# Substitutions in a minibinder against ribosome-associated translation inhibitor RaiA

The target was RaiA from a Micrarchaeota archaeon.

Target sequence: MAIMVWNRILGLFKRARTPKIVVSGLKHDAKLFQESIQEKAEAFAGKASKVLDEVDNVTIHAKISGLGKTEKFELFGLLSARNASFRAKATGRKLNFVLKDLFDELLAEARKHKNKLVNGKKRGSEFLLEGEEE

Starting binder: SLSPEQEAEVRKIKEEIVELAERFAAAPNKGATGQIEDKAELKELVVRIAEVKGKPSEEDYFKAQQFLNEAWVAKMEGDEELYEEAREDFLN

Predicted starting complex, target first:
């Protein structure tokens, strides 16, 4: 509470925020892929916000190689929350499958973090409460 | 508008963020999938920038996070040119 009063210095902690979506690495002629990735990342950010309390941004760097039927998608994902970040890479020939794999891996890491945080908080002095946080 | 002294101090703090980014990018066995360490150190450095400027800036925090991510991508791809460009853009 006192930290929020001093927002001029610690403004990073004030206000609920809409997660930023960043898509980078695509060439100009790949705009259609950028729009599709953006839309899916926005939906993913909504899901991630149910697992993590303060999602700052979802950032995807996309590298597309090959042409037409030889296209290969390499996506690098960052799911950023206030106190932790999660990164994953996924590769494949179908963008929608690569996005699903990427987001599934990021969510898996976020859930591991949430479970570890809950257990870590209760370990030292609040042992009796651990059984109630399942 | 920052004074030249304020700009020099911000640059020094940004150089500490570059060192953090290199540790972030170089973390072994975290290149493909994994949780990244607590960002407390990054937040402290950005708070120091805000103190020099006399005002908080979420844009400074966001830009630093983007640089950390670009450094990681550059490392994963072995792309030295991408790294140096991202570093120059961040420092300047």
């Amino acid at each position: 509470m006192a930290i929020m009063v001093w927002n001029r210095i610690l403004g990073l902690f004030k206000r609920a925020r809409t997660p930023k979506i960043v898509v980078s690495g695509l060439k100009h002629d790949a705009k259609l892929f950028q729009e599709s990735i953006q839309e899916k990342a926005e939906a993913f950010a909504g899901k991630a916000s149910k697992v993590l309390d303060e999602v700052d941004n979802v950032t995807i760097h996309a590298k597309i190689s090959g042409l037409g039927k030889t296209e290969k998608f390499e996506l690098f994902g960052l799911l950023s929350a206030r106190n932790a970040s999660f990164r994953a890479k996924a590769t494949g020939r179908k963008l929608n499958f690569v996005l699903k794999d990427l987001f599934d891996e990021l969510l898996a890491e976020a859930r591991k973090h949430k479970n570890k945080l809950v257990n870590g908080k209760k370990r030292g002095s609040e042992f009796l409460l651990e059984g109630e946080e399942e | 508008s920052l004074s030249p002294e304020q700009e020099a101090e911000v640059r020094k703090i940004k150089e500490e963020i570059v060192e953090l980014a290199e540790r972030f990018a170089a973390a072994p066995n975290k290149g493909a999938t994994g949780q990244i360490e607590d960002k407390a150190e990054l937040k402290e450095l950005v708070v120091r920038i805000a103190e020099v400027k006399g005002k908080p800036s979420e844009e400074d925090y966001f830009k630093a996070q983007q640089f950390l991510n670009e450094a990681w991508v550059a490392k994963m791809e072995g792309d030295e040119e991408l790294y140096e460009e991202a570093r120059e853009d961040f420092l300047n």

All structures and binding effects described here, however plausible, were computed rather than measured.

## 1. W72D

The predicted effect of W72D on target engagement was a large reduction, and the starting binder remained the working design. Trp72, in helix 3, had rested against the target's strand residues Phe76 and Arg87. With aspartate, no reliable complex emerged, probably because a short, charged side chain could not cover the surface that the indole had buried.

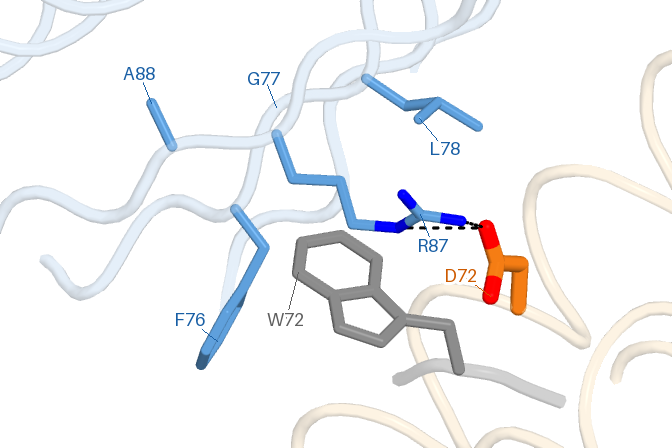
W72D near target Phe76 and Arg87, with the old side chain in gray, the new one in orange and target residues in blue. Here and below, any dashes link polar atoms that lie close in one sampled model; the text follows the consensus of the predictions, so the two can differ.

## 2. N29D

With N29D, predicted binding improved, and this became the working design. Loop residue Asn29 had made no consistent contact, whereas Asp29 grazed target Arg87. A negative charge near that arginine may have helped, although so marginal a contact explained the gain only in part.

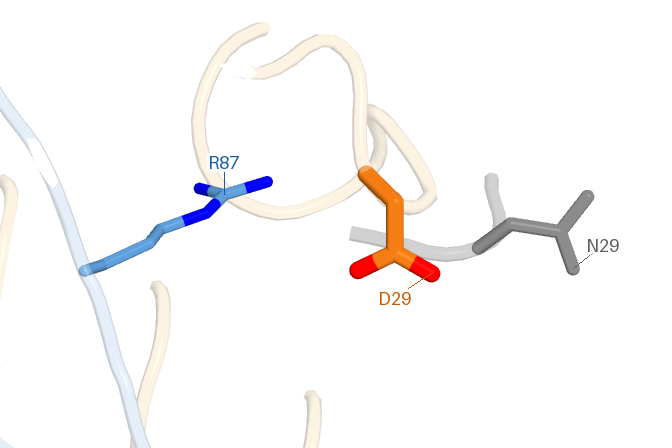
N29D beside target Arg87.

## 3. A27P/V47I/Y61W/L82I

The A27P/V47I/Y61W/L82I substitutions greatly reduced predicted affinity and were discarded. The binder shifted, and the loop's backbone hydrogen bond from Ala27 to target Arg87 disappeared, possibly because proline restricts the backbone and lacks an amide hydrogen. Binder positions 47 and 61 moved from target Trp6 to Phe13, with position 61 also losing its hydrogen bond to target Asp56. Ile82 did not retain leucine's contact with target His61. No single substitution could be blamed.

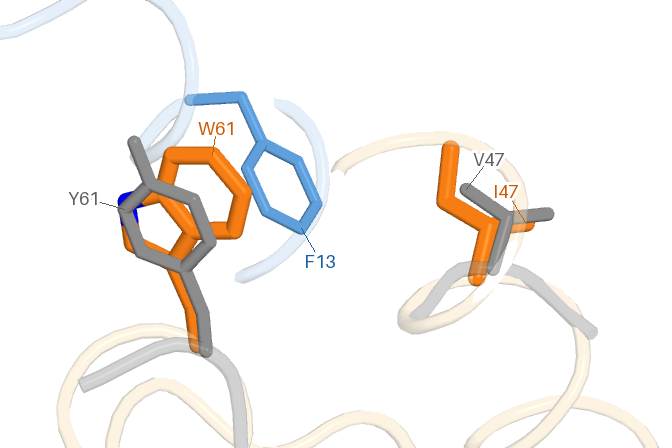
Y61W and V47I near target Phe13, with the old binder laid onto the new pose.

## 4. K43R/E58P/Q66E/W72Y

For K43R/E58P/Q66E/W72Y, predicted engagement fell far below that of the working design, which was retained. No dependable pose was found. Previously, Lys43 had hydrogen-bonded to the target's Arg82 backbone, Glu58 had paired with target Arg17, and Gln66 had touched target Val22. Losing that charge pair, placing proline in helix 3 or shrinking the ring at position 72 could each have contributed.

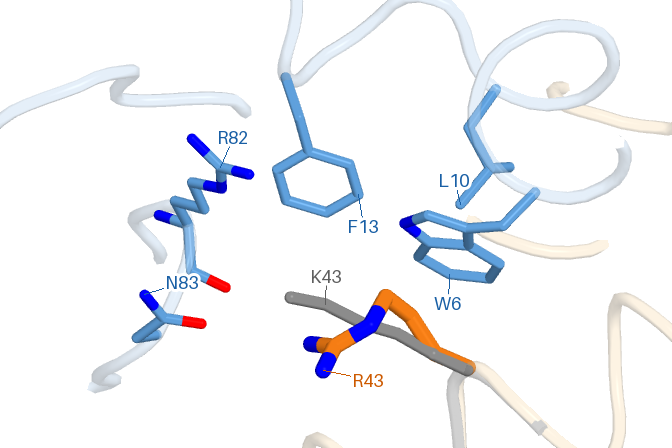
K43R near target Trp6, Arg82 and Asn83, with the variant laid onto the earlier design's pose.

## 5. A27I/F62Y/W72M/D79K

With A27I/F62Y/W72M/D79K, predicted binding became much worse, and the set was dropped. The complex could not be modelled with confidence. Ala27 had bonded to target Arg87, Phe62 had lain against target Lys20 and Asn57, and Asp79 had skirted target Lys63. Flexible methionine may have been a poor replacement for the flat Trp72 ring, and Lys79 may have been repelled, but these effects were not separated.

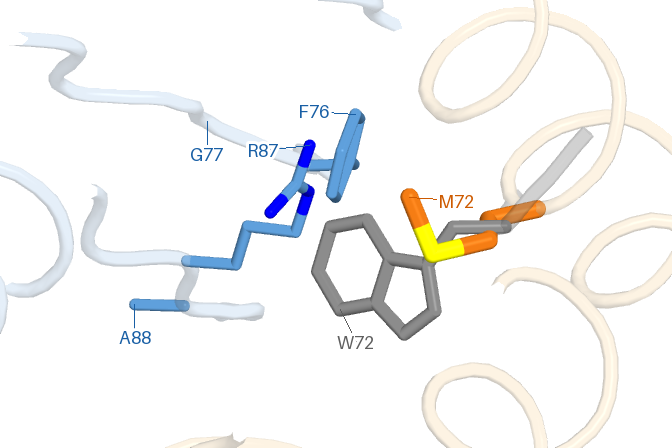
W72M near target Phe76, Arg87 and Ala88.

## 6. F24Y

The F24Y substitution greatly enhanced predicted affinity and was carried forward. In helix 1, Tyr24 kept phenylalanine's packing and backbone hydrogen bond with target Arg87 but no longer touched target Leu78. Along helix 3, Phe62 gained contact with target Val22, Gln65 reached Leu78, and Gln66 hydrogen-bonded to target Thr59, while some contacts with target Asp56 and Trp6 lapsed. The added hydroxyl had no evident partner, so the contacts left the size of the gain unexplained.

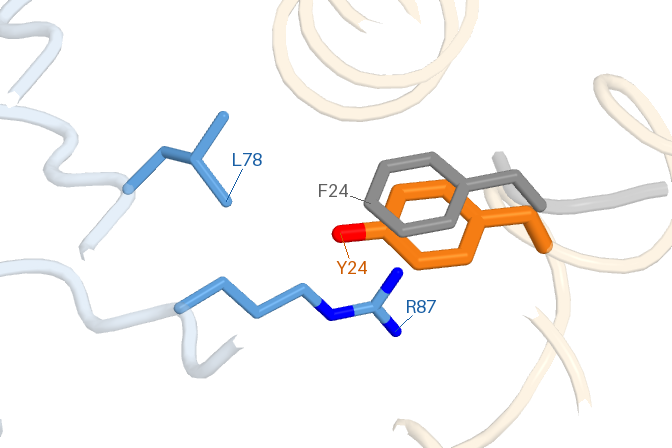
F24Y beside target Leu78 and Arg87.

## 7. F62W

The predicted effect of F62W on engagement was a large reduction, so phenylalanine was kept. Both rings, projecting from helix 3, touched target Lys20, Val22 and Asn57. The bulkier indole may have fitted this patch less well, but the unchanged contacts offered no direct explanation.

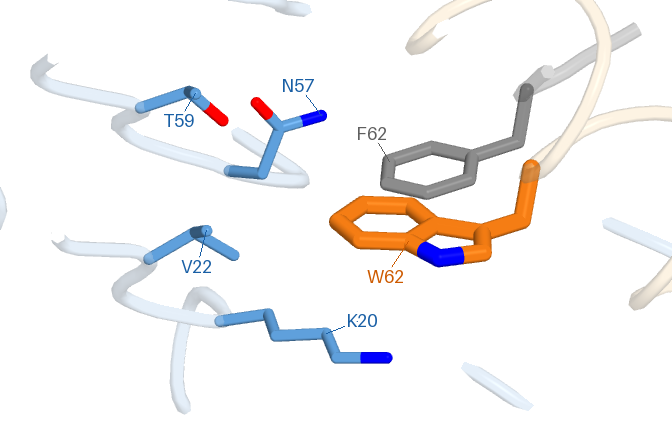
F62W among target Lys20, Val22, Asn57 and Thr59.

## 8. R11E/Q35H/I36T/E70Y

With R11E/Q35H/I36T/E70Y, predicted binding improved, and all four entered the working design. Glu70 in helix 3 had lacked a consistent partner, whereas Tyr70 hydrogen-bonded to target Ser24 and lay across Ser24, Thr59 and His61. A ring with a polar tip plausibly suited these small or polar strand residues, although its contribution was not isolated.

His35 only brushed target Ser85 and Arg87, where glutamine had packed against Ser85 and Phe86. Thr36 kept isoleucine's contact with target Ala84 but not with His113, and position 11 made no lasting contact in either form. The binder's Gly34 also gained a backbone hydrogen bond to Ser85.

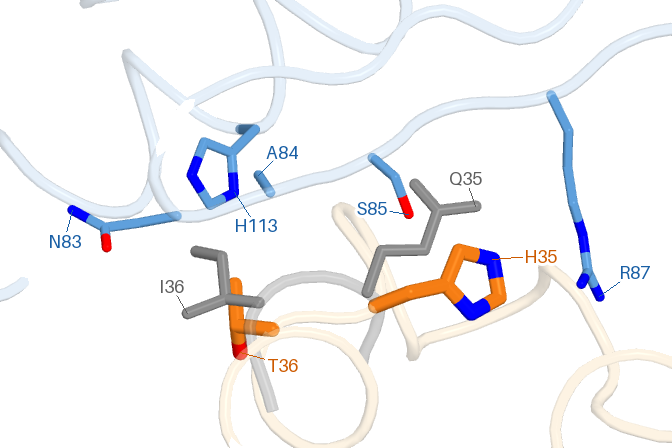
I36T and Q35H near target Ala84, Ser85, Arg87 and His113, with the old binder laid onto the new pose.

## 9. V47K/E51Y/F62Y/Y70E

The V47K/E51Y/F62Y/Y70E substitutions reduced predicted affinity and were not adopted. Glu70 hydrogen-bonded to target Ser24 and His61 but lacked the tyrosine's packing, and Tyr62 exchanged target Val22 for Asn57. In helix 2, Tyr51 newly reached target Trp6, which Lys47 only grazed. The loss of packing on the target's strands may have outweighed these additions.

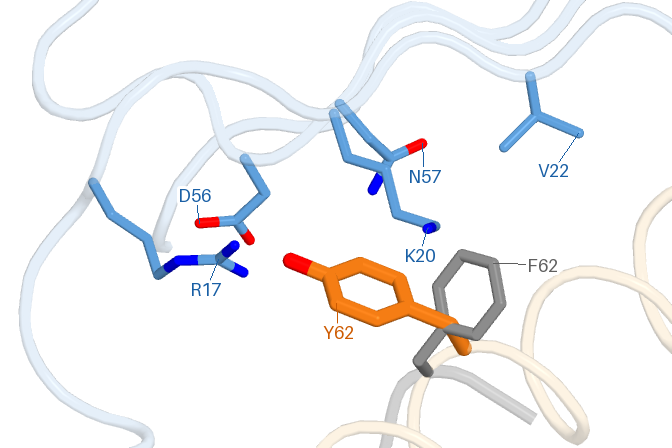
F62Y near target Lys20, Val22 and Asn57.

## 10. H35S/A40N/F62Y/W72Y

For H35S/A40N/F62Y/W72Y, predicted engagement was greatly reduced, and the working design stood. No credible pose was obtained. His35 and Ala40 had made little or no contact, whereas Phe62 had covered target Lys20 and Val22, and Trp72 had spanned target Phe76, Leu78, Arg87 and Ala88. The two aromatic replacements were therefore the likelier causes.

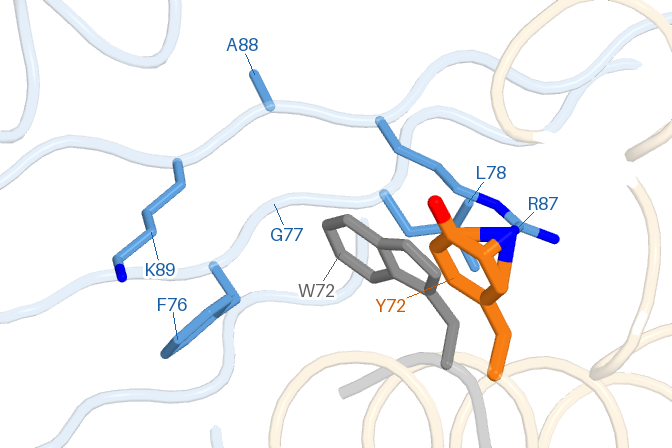
W72Y near target Phe76, Leu78, Arg87 and Ala88.

## 11. N69M

With N69M, predicted binding worsened, and asparagine was retained. Asn69, in helix 3, had touched target Leu78, while methionine also reached Thr59, Phe76 and Gly77. However, the binder's Tyr61 and Gln66 lost hydrogen bonds to target Asp56 and Asn57, respectively. Despite its wider contacts, the longer side chain may have disturbed the seating of the helix.

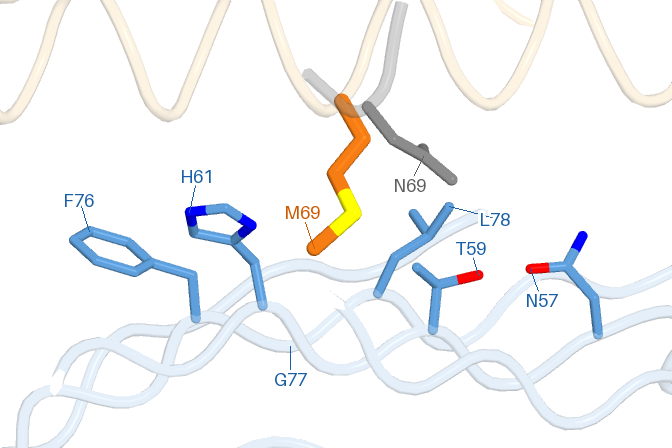
N69M near target Thr59, Phe76, Gly77 and Leu78.

## 12. K43R/V47T/E58P/Q66E

The K43R/V47T/E58P/Q66E substitutions greatly reduced predicted affinity and were rejected. Pro58 gave up the salt bridge to target Arg17, and Glu66 replaced hydrogen bonds to target Asn57 and Thr59 with a salt bridge to Lys20. Arg43 kept its bond to target Asn83 but not to the Arg82 backbone. Arg43, Thr47 and Pro58 all touched the target's N-terminal segment, which apparently did not compensate for the lost polar contacts.

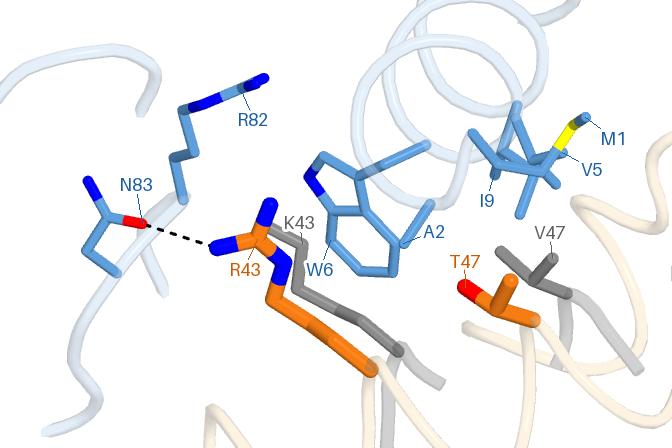
K43R and V47T near target Ala2, Val5, Trp6, Arg82 and Asn83.

## 13. K39Y

Predicted engagement with K39Y was comparable to that of the working design, and lysine was kept. From helix 2, Lys39 had hydrogen-bonded to target Ser80 and the Ala81 backbone and touched Asn83. Tyr39 instead lay along target Asn83, Ala84 and Ser85, suggesting a roughly even trade of hydrogen bonding for packing.

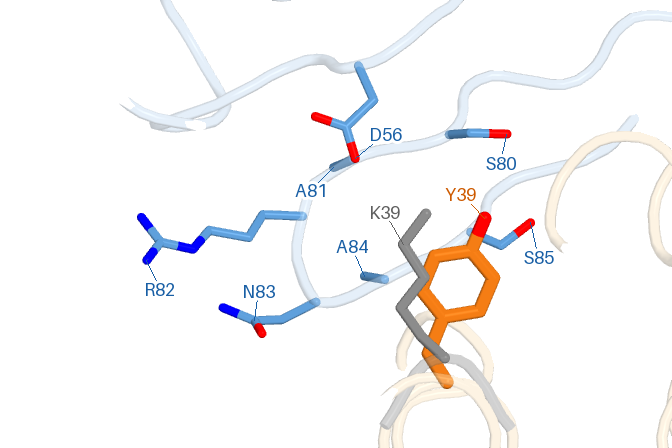
K39Y beside target Ser80, Ala81, Asn83, Ala84 and Ser85.

## 14. Y24L/K43Y/Q66E/L82F

With Y24L/K43Y/Q66E/L82F, predicted binding became much worse, and none was kept. The binder had no well-defined placement. The set removed the Tyr24 ring from target Arg87, the Lys43 amine from target Arg82 and Asn83, and the Gln66 amide from target Asn57 and Thr59. Any of these could have mattered, whereas Leu82 had been only marginally in contact with target His61.

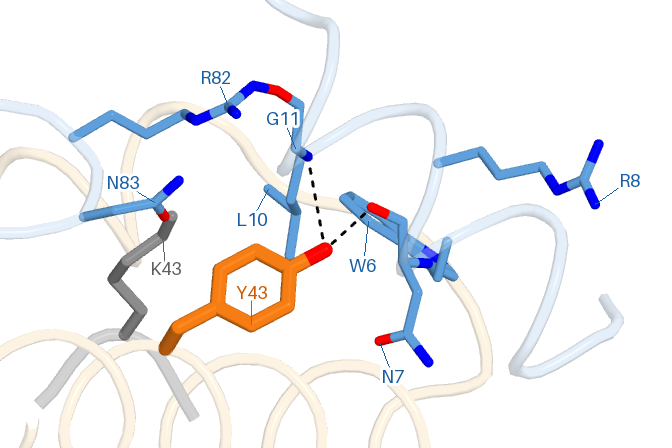
K43Y near target Trp6, Arg82 and Asn83.

## 15. K43R

The K43R substitution was about neutral for predicted affinity and was not carried forward. Like lysine, arginine hydrogen-bonded from helix 2 to the target's Arg82 backbone and Asn83, so either long donor seemed adequate. K43R alone was thus unlikely to explain the losses in designs 4 and 12.

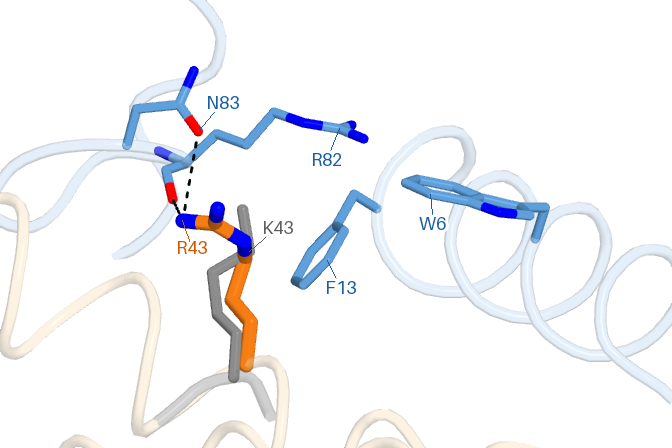
K43R beside target Arg82 and Asn83.

## 16. Q66R

The predicted effect of Q66R on engagement was a large reduction, so glutamine stayed. Gln66 had hydrogen-bonded to target Asn57 and Thr59, whereas Arg66 found no stable partner, and contacts around binder positions 32 to 39 rearranged. Together with the less conclusive Q66E combinations, this suggested that the site suited a neutral amide able both to donate and to accept hydrogen bonds.

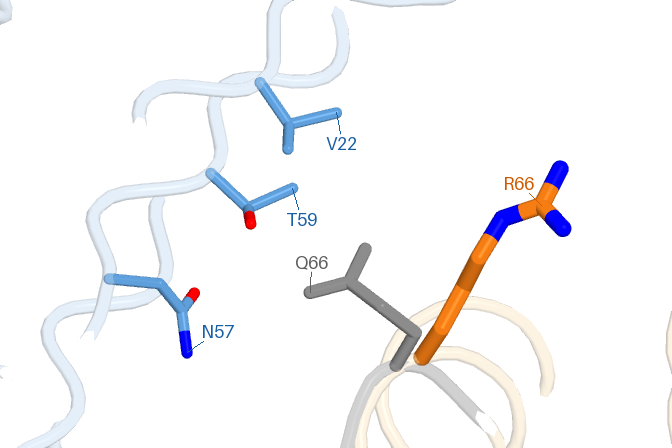
Q66R near target Val22, Asn57 and Thr59.

## 17. Y61W

With Y61W, predicted binding stayed about where it was, and tyrosine was retained. Trp61, in helix 3, preserved the hydrogen bond to target Asp56 and added contact with target Phe13, while the binder's Lys39 and Lys43 each lost a hydrogen bond. Either aromatic donor appeared acceptable, making Y61W an unlikely sole cause of the loss in design 3.

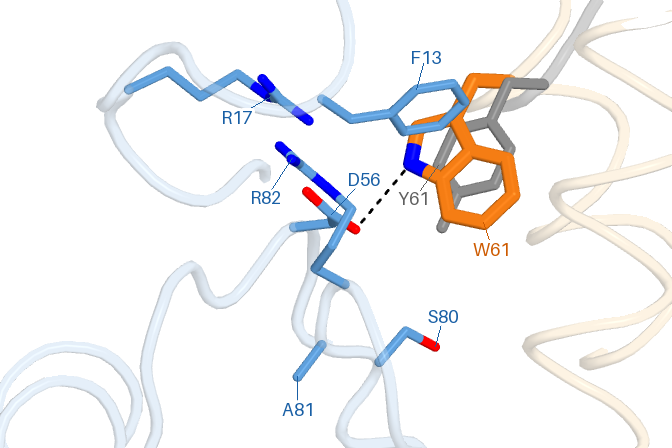
Y61W near target Phe13 and Asp56.

## The best design and the target's preferences

Design 8 was the best overall. It carried R11E/F24Y/N29D/Q35H/I36T/E70Y, had a confidently modelled interface and was predicted to bind far better than the starting binder.

Final sequence: SLSPEQEAEVEKIKEEIVELAERYAAAPDKGATGHTEDKAELKELVVRIAEVKGKPSEEDYFKAQQFLNYAWVAKMEGDEELYEEAREDFLN

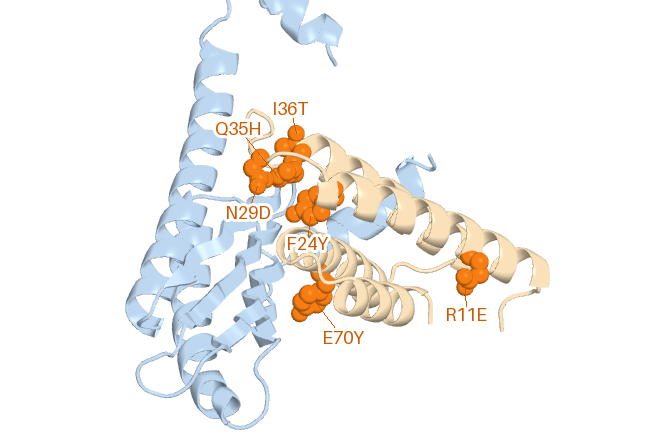
The final complex, with the target in pale blue, the binder in pale orange and side chains that differ from the start as orange spheres.

The predictions favored a binder that laid helix 3 across the target's strands, with Trp72 over target Phe76, Leu78, Arg87 and Ala88, and Phe62 over target Lys20 and Val22. They also favored compact Asn69 against target Leu78 and the Gln66 amide at target Asn57 and Thr59. Tyr70 over target Ser24, Thr59 and His61 appeared useful, though it was only tested alongside other changes.

Around target Arg87, the preferred binder residues were aromatic Tyr24 and acidic Asp29, which formed a salt bridge in the final model, accompanied by a backbone hydrogen bond from Ala27. The edges were more permissive, accepting lysine or tyrosine at binder position 39, lysine or arginine at 43, and tyrosine or tryptophan at 61.

The predictions disfavored aspartate at binder position 72, tryptophan at 62, arginine at 66 and methionine at 69. Proline at 27 or 58, tyrosine at 62, glutamate at 66 and other replacements of Trp72 were suspect, but only from combined substitutions. Overall, the models favored side chains matched in size and hydrogen bonding to the target's strands over those that simply touched more of the target.